# Varying a nanobody against MTH_191

The target was the putative glutamine amidotransferase MTH_191 from Methanothermobacter thermautotrophicus.

Target sequence: CGIAGVVYKDGKLHSVGADMTRMLHALQHRGPDSAGFAIYGGLGLEENDYLLNIEVKDKPGLLDMVKETVELVSPIGSDEVIPSVENHIIYRCRITLESFSQLKPLIMDIDSIDDVIVLNGSHSFEMIKDVGSVLEIADRYDTWSKKGTHAIGHTRFSTESIVDRYHAHPFQSYIIPDITVVHNGQITNYWKIREPLERKGHIFETNNDTECIVHYVADKLASGYSLEEALEQSVKDMDGPFSYIVGTPQGVGIAKDQLGLRPGVMAENDEVFAVASEEVSLREVMDTSEVEQISPGEVRVYEI

Starting nanobody, numbered sequentially along the chain: EVQLVESGGGLVQPGGSLRLSCAASGFTFSDYVMSWYRQAPGKGRELVAGISTGGNTDYADSVKGRFTISRDNAKNTLYLQMNSLRPEDTAVYYCVARIWNHSPDSQYWGQGTLVTVSS

Predicted structure:
């Protein structure tokens, strides 16, 4: 597994989709499995607009049922259908909600339709995740053309028993807007972390430990922690070998477990901050004469 | 104009109690995450306690079990009940308001109120 992040310091639109595609491709060493992107800052949505990202089995009438369900809540703005593998399409549509709090309930209503899974809903970032190689996914979704201020991404090898779009990284929390996580490693005490979060109203869709991380970080932010403080506390509370990158509308944060067993490097120049599992990935987005290893227990935050 | 005005600080003996208040205006209070930070002499600012828009609370390890954060959305007021005070709790306490939405982060700080715990 590999993780990567990139932030442009000037807060302007740059070709972060192309950057992340090259960074993830450099990390993808063996047979295709899955890849995922969260690309921030480039959607340009109006206030109260959201992008829904929905996996729909490719069969007659099902997409119409999905559209009807959405239209009970919001007219559909622009939309598109992206053909995908395994007899599925990816349906993406712009909607308008009265408030952020309507988003998760709508997602749950759409998810109740058989053979339909909402991959995400968001305002400030575009999530792209699918099965296949980085280059196959990049061509399918045209990641090369996507612009933004920052991005995070993940690539995985075929070593797990389940490979599907929904369990690919990034993972997202809906307690506050647009918080995503990509992760390499394992959280060995995740049930101890998960139970208090469920009592606070976090809804877990999977048993994946990365979902636990995104809910944890979002919960701390929702309780008044800065991103840096939230990440520092996570390193104290979570057990196991892990490295993760969190994406927010304002930037990225990186955390590494106290033992520092997972690889990670970062670099910074006047324009760009970047982090990746391996140095070859960093070299795709900057001159890397001064590459820094991420230390055991280290937290680093870059906000625009 | 956004304003956060803290009150309730003062001098108290170890083991005593104080209740801090923060009166808020200039924004929709119920939409903001509220927190208390403190800064002891010669140290950086640190989170003391936070309360979400939905009322969920979190506390720094150093104050768990002794401090209680609460909010009254009808009165636009944030509170910190501080019990079993120790000399190391001596600091300027700041009210902080933060909104998490799809826009860039907005964060507002009050001027602070001094708490001194000494015998």
């Amino acid at each position: 597994c590999g993780i990567a992040g990139v932030v442009y310091k000037d807060g302007k639109l740059h070709s972060v989709g192309a950057d992340m595609t090259r960074m993830l491709h450099a990390l993808q060493h063996r047979g295709p499995d899955s890849a995922g992107f969260a690309i921030y800052g480039g959607l340009g949505l109006e206030e109260n607009d959201y992008l829904l990202n929905i996996e729909v089995k490719d069969k007659p009438g099902l997409l119409d049922m999905v559209k009807e369900t959405v239209e009970l809540v919001s007219p559909i703005g622009s939309d598109e259908v992206i053909p995908s593998v395994e007899n599925h399409i990816i349906y993406r549509c712009r909607i308008t909600l009265e408030s952020f709090s309507q988003l998760k309930p709508l997602i749950m209503d759409i998810d109740s339709i058989d053979d339909v899974i909402v991959l995400n809903g968001s305002h400030s970032f575009e999530m792209i995740k699918d099965v296949g190689s980085v280059l196959e996914i990049a061509d399918r979704y045209d990641t090369w053309s996507k612009k933004g201020t920052h991005a995070i991404g993940h690539t995985r090898f075929s070593t797990e028993s389940i490979v599907d779009r929904y369990h690919a990284h990034p993972f997202q929390s809906y307690i506050i807007p647009d918080i995503t996580v990509v992760h390499n490693g394992q959280i060995t005490n995740y049930w101890k972390i998960r139970e208090p979060l469920e009592r606070k109203g976090h809804i877990f869709e999977t048993n994946n430990d990365t979902e636990c991380i995104v809910h944890y970080v979002a919960d701390k932010l929702a309780s008044g922690y800065s991103l840096e403080e939230a990440l520092e506390q996570s390193v104290k509370d979570m057990d196991g070998p892990f490295s993760y990158i969190v994406g927010t509308p304002q930037g990225v944060g990186i955390a590494k477990d106290q033992l520092g067993l997972r690889p990670g490097v970062m670099a910074e120049n006047d324009e760009v901050f970047a982090v990746a599992s391996e140095e070859v990935s960093l070299r795709e987005v900057m001159d890397t004469s001064e590459v820094e290893q991420i230390s055991p227990g280290e937290v680093r935050v870059y906000e625009i | 104009e956004v304003q956060l005005v803290e009150s309730g600080g003062g001098l108290v003996q170890p083991g005593g109690s104080l209740r801090l208040s923060c009166a808020a205006s200039g924004f929709t209070f119920s939409d903001y995450v509220m927190s208390w930070y403190r800064q002891a002499p010669g140290k950086g600012r640190e989170l003391v306690a936070g309360i979400s828009t939905g009322g969920n609370t979190d506390y720094a390890d150093s104050v768990k079990g002794r401090f209680t954060i609460s909010r009254d959305n009808a009165k636009n007021t944030l509170y910190l009940q501080m019990n079993s005070l120790r000399p190391e709790d001596t600091a300027v306490y700041y009210c902080v308001a933060r909104i998490w939405n799809h826009s860039p982060d907005s964060q507002y700080w009050g001027q602070g109120t001094l708490v001194t715990v000494s015998s």

All structures and effects on binding were computed from models of the complex, not measured.

## The CDR3 loop

The first trial, W100Y in the binder's CDR3, was judged likely to reduce predicted affinity. Tyrosine offers a smaller, more polar ring than tryptophan, but neither design could be placed reliably on the target, so no contacts explained the difference. Trp100 stayed.

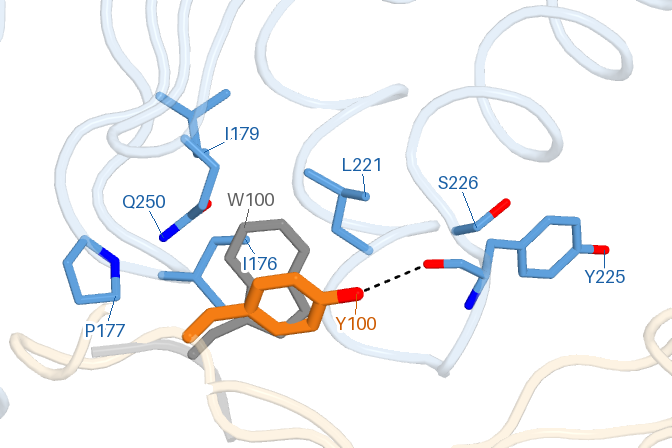
W100Y, with the old side chain gray, the new one orange and target residues, including Ile176, Leu221 and Tyr225, blue. These views use one predicted model apiece and draw its polar contacts as dashes; the text counts only contacts that most of the models share.

S103H, further along the loop, left predicted binding about the same. Exchanging a small hydroxyl side chain for an imidazole ring still gave no dependable model of the complex, and Ser103 was retained.

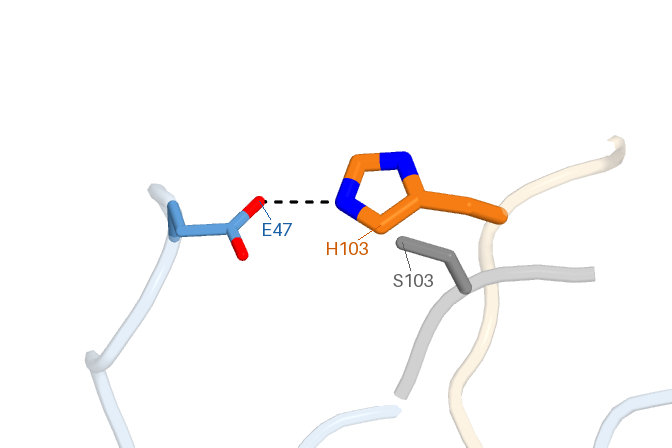
S103H, shown with target Glu47.

D105Y was expected to enhance affinity greatly. With Asp105 the binder's placement had been uncertain, whereas Tyr105 rested against target Gln250. The ring probably supplied a packing surface that aspartate lacked, and removing a negative charge near target Glu303 may also have helped. This variant became the best design so far.

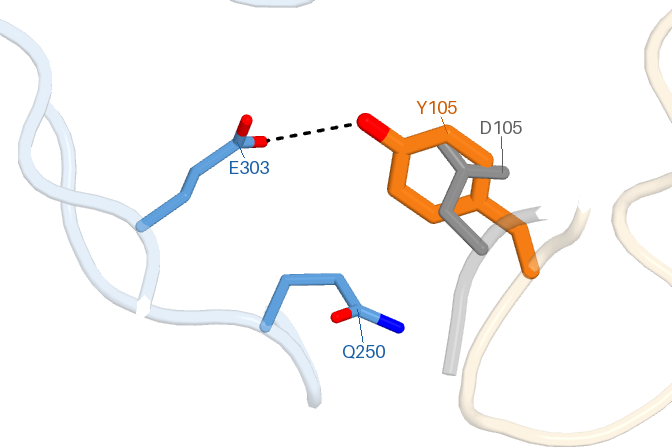
D105Y, shown with target Gln250 and Glu303.

Added to that design, N101V made no appreciable difference to predicted affinity. Binder Asn101 had grazed target Pro177, while valine grazed Pro249 and Gln250. Elsewhere, binder Ser35 gained packing against target Gly224, and binder Tyr105 against target Glu303. These extra contacts brought no evident benefit, and the mutation was set aside.

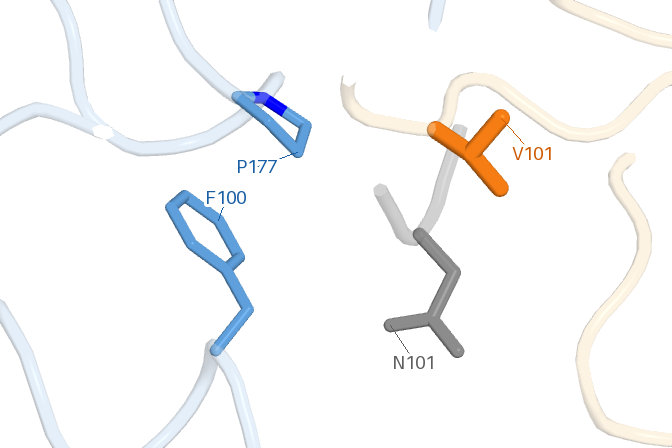
N101V, shown with target Phe100 and Pro177.

## Position 58 in CDR2

With D58S, the nanobody was predicted to bind far worse. Binder Asp58 had formed a salt bridge with Lys220 in a target helix, and had both hydrogen-bonded to and packed against target Tyr225. With serine, the complex could no longer be modelled reliably. A shorter, neutral side chain cannot pair with lysine's charge, which plausibly removed an anchor. Asp58 was kept.

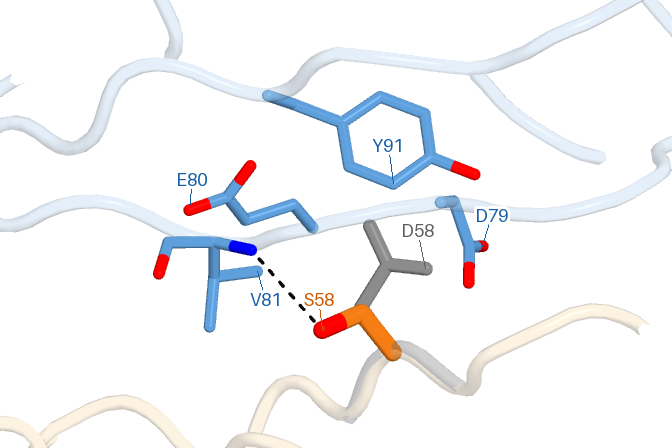
D58S, with the old binder laid onto the new pose and target Asp79, Glu80, Val81 and Tyr91 drawn.

## Position 101 in CDR3 and position 35 in CDR1

N101I was expected to leave affinity essentially unchanged. Like asparagine, isoleucine only brushed target Pro177. Binder His102 gained a backbone hydrogen bond to target Gln250, and binder Pro104 and Tyr105 gained packing against target Gln250 and Glu303, respectively. However, binder Asp58 lost its hydrogen bond to target Tyr225. The gains and the loss may have cancelled, and isoleucine was not adopted.

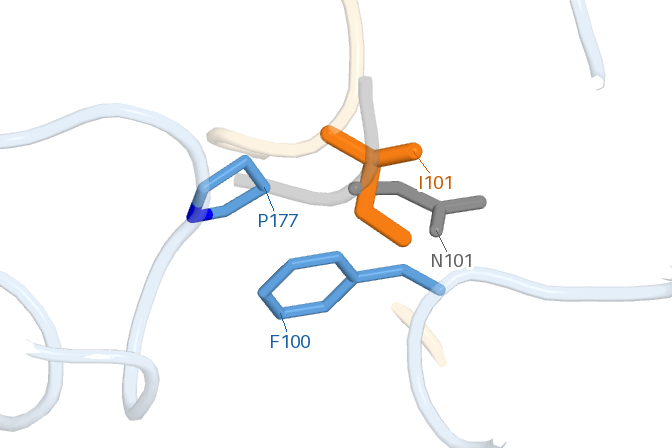
N101I, shown with target Phe100 and Pro177.

In CDR1, S35Y was expected to reduce affinity sharply. Binder Ser35 had made glancing contact with target Gly224, and the tyrosine variant had no dependable binding position. Because glycine has no side chain, the target backbone may approach closely here, leaving too little room for a ring. Ser35 remained.

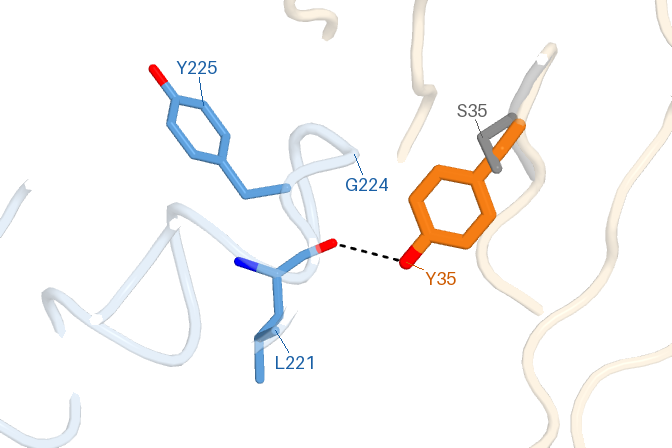
S35Y, with the old binder laid onto the new pose and target Leu221, Gly224 and Tyr225 drawn.

The N101T variant was predicted to bind better than the best design so far. Threonine kept asparagine's light contact with target Pro177 and added equally faint ones with Pro249 and Gln250, which hardly explained the gain. Valine and isoleucine share its branched shape but had made no difference, so branching combined with a hydroxyl may have suited the loop. Thr101 was carried forward alongside Tyr105.

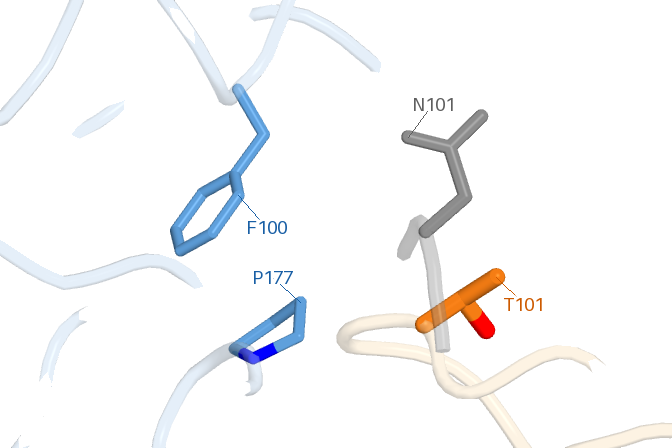
N101T, shown with target Phe100 and Pro177.

## CDR3 beside target Gln250 and Glu47

Y105N was expected to reduce affinity. Asparagine still packed against target Gln250, as tyrosine had, and added a hydrogen bond to it, while binder His102 gained packing against target Glu47. The broad aromatic ring was apparently worth more than these additions. A new hydrogen bond can yield little, because both partners must first give up bonds to water. Tyr105 stayed.

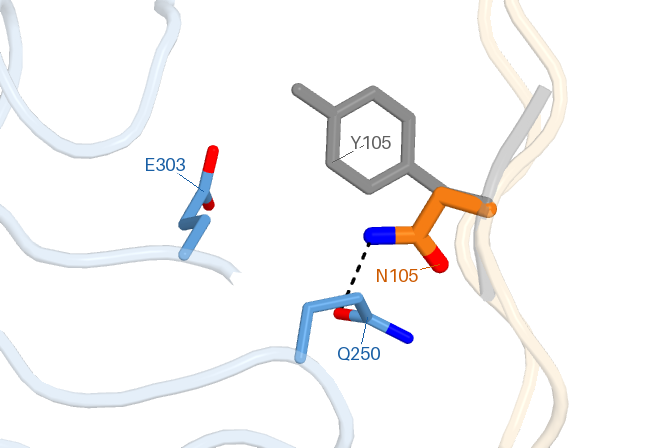
Y105N, shown with target Gln250 and Glu303.

For P104A, predicted binding held about level. Alanine skimmed target Gln250 just as proline had. Binder His102 gained packing against target Glu47 and binder Ser103 a hydrogen bond to it, but binder Trp100 lost its hydrogen bond to the backbone of target Leu221. This looked like an even trade, and the mutation was not kept.

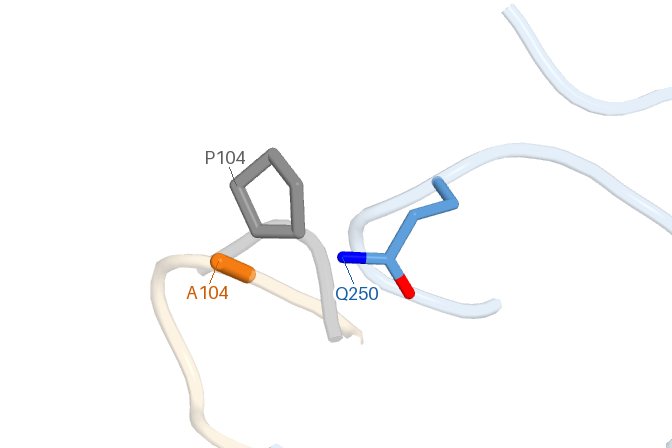
P104A, shown with target Gln250.

P104G was expected to enhance affinity slightly. Glycine itself made only marginal contact, with target Pro249 as well as Gln250. Its neighbour Tyr105 gained a backbone hydrogen bond to target Gln250, although binder Trp100 lost its bond to the target Leu221 backbone and binder His102 no longer packed against target Tyr50. Since alanine had not helped, the benefit may have come from backbone angles that glycine adopts most easily. The Gly104 variant became the best design so far.

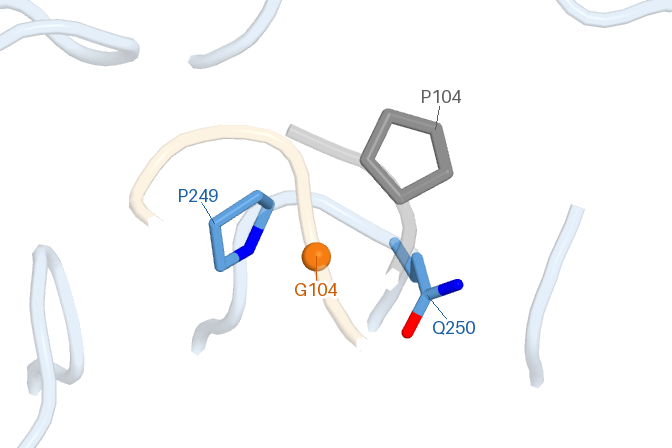
P104G, shown with target Pro249 and Gln250.

H102Y gave a design predicted to bind worse. Binder His102 had lain against target Glu47 and His123, hydrogen-bonded to the Glu47 backbone, and used its own backbone to bond with target Ser124. Tyrosine instead packed among target Tyr50, Phe100, His123, Pro177 and Asp178, while binder Ser35 settled against target Gly224. The wider packing apparently failed to repay the lost hydrogen bonds, so His102 was retained.

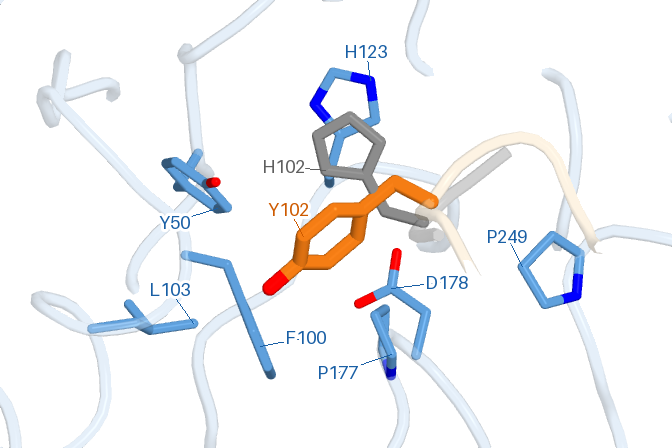
H102Y, shown with target residues including Tyr50, Phe100, His123, Pro177 and Asp178.

A reduction in affinity was expected from G104S. Glycine had brushed target Pro249 and Gln250, whereas serine brushed only Gln250. The backbone hydrogen bonds from binder His102 to target Ser124 and from binder Tyr105 to target Gln250 both disappeared. This suggested that position 104 acted mainly by shaping the loop for its neighbours. Gly104 stayed.

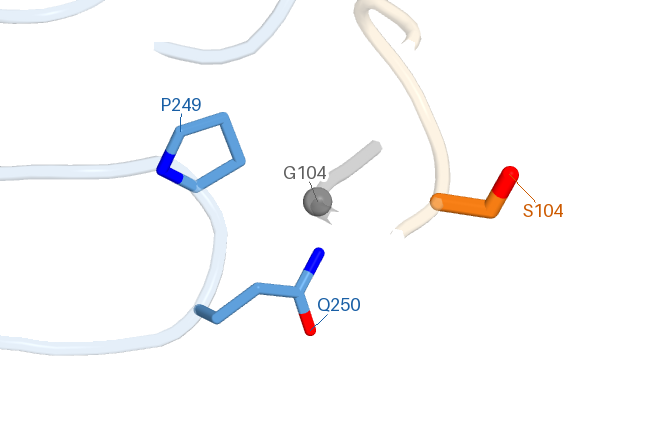
G104S, shown with target Pro249 and Gln250.

## Position 50 in CDR2

The G50K variant was predicted to bind much worse. Binder Gly50 had sat just within reach of target Ser223, and with lysine no reliable placement emerged. A long, charged side chain probably could not fit there, and repulsion from target Lys220 may have contributed. Light contact evidently need not mean spare room. Gly50 was kept.

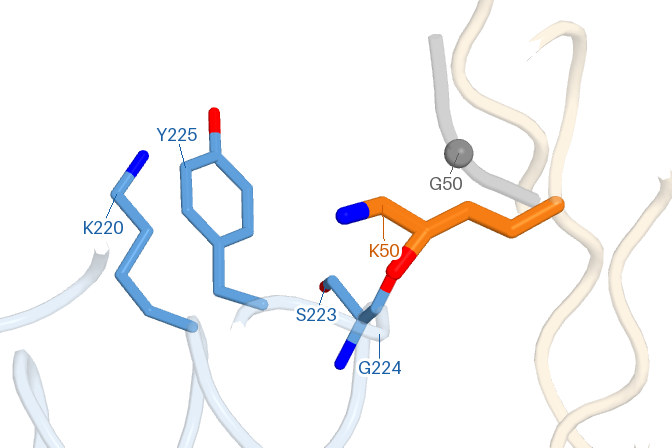
G50K, shown with target Lys220, Ser223, Gly224 and Tyr225.

## The whole interface

The best design overall combined D105Y, N101T and P104G. It was predicted to bind far better than the starting nanobody, and its interface was modelled with confidence.

Final sequence: EVQLVESGGGLVQPGGSLRLSCAASGFTFSDYVMSWYRQAPGKGRELVAGISTGGNTDYADSVKGRFTISRDNAKNTLYLQMNSLRPEDTAVYYCVARIWTHSGYSQYWGQGTLVTVSS

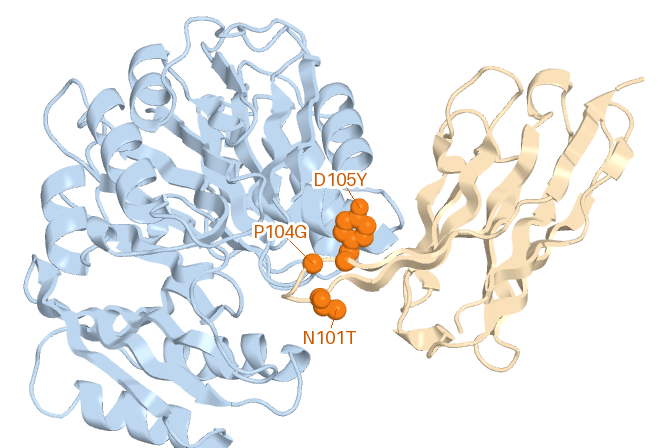
The whole final complex, with the target pale blue, the binder pale orange and the side chains that differ from the start as orange spheres.

In this model, much of the binder gathered around the target stretch from Lys220 to Glu229. Binder Asp58 held target Lys220 and Tyr225, and binder Trp100 packed against target Ile176 and Leu221. Other contributors were never varied: binder Val33 lay against target Ala222 and Ser223, and binder Arg98 bonded to the target Gly224 backbone and rested on Ser226. From the nanobody framework, Tyr37 hydrogen-bonded to target Glu229 and Leu47 packed against target Tyr225. Beyond that stretch, binder His102 engaged target Glu47, His123 and Ser124, while binder Tyr105 hydrogen-bonded to target Gln250 through its backbone and also to target Glu303.

For a binder to this target, the predictions favored an acidic side chain at 58, an aromatic tyrosine at 105, a hydrogen-bonding histidine at 102 and probably tryptophan at 100. They supported threonine at 101 and, by a slight margin over proline, glycine at 104. They argued against bulky replacements for Ser35 and Gly50, against removing the charge of Asp58, and against trading the ring of Tyr105 or the hydrogen bonds of His102 for contacts that merely looked more extensive.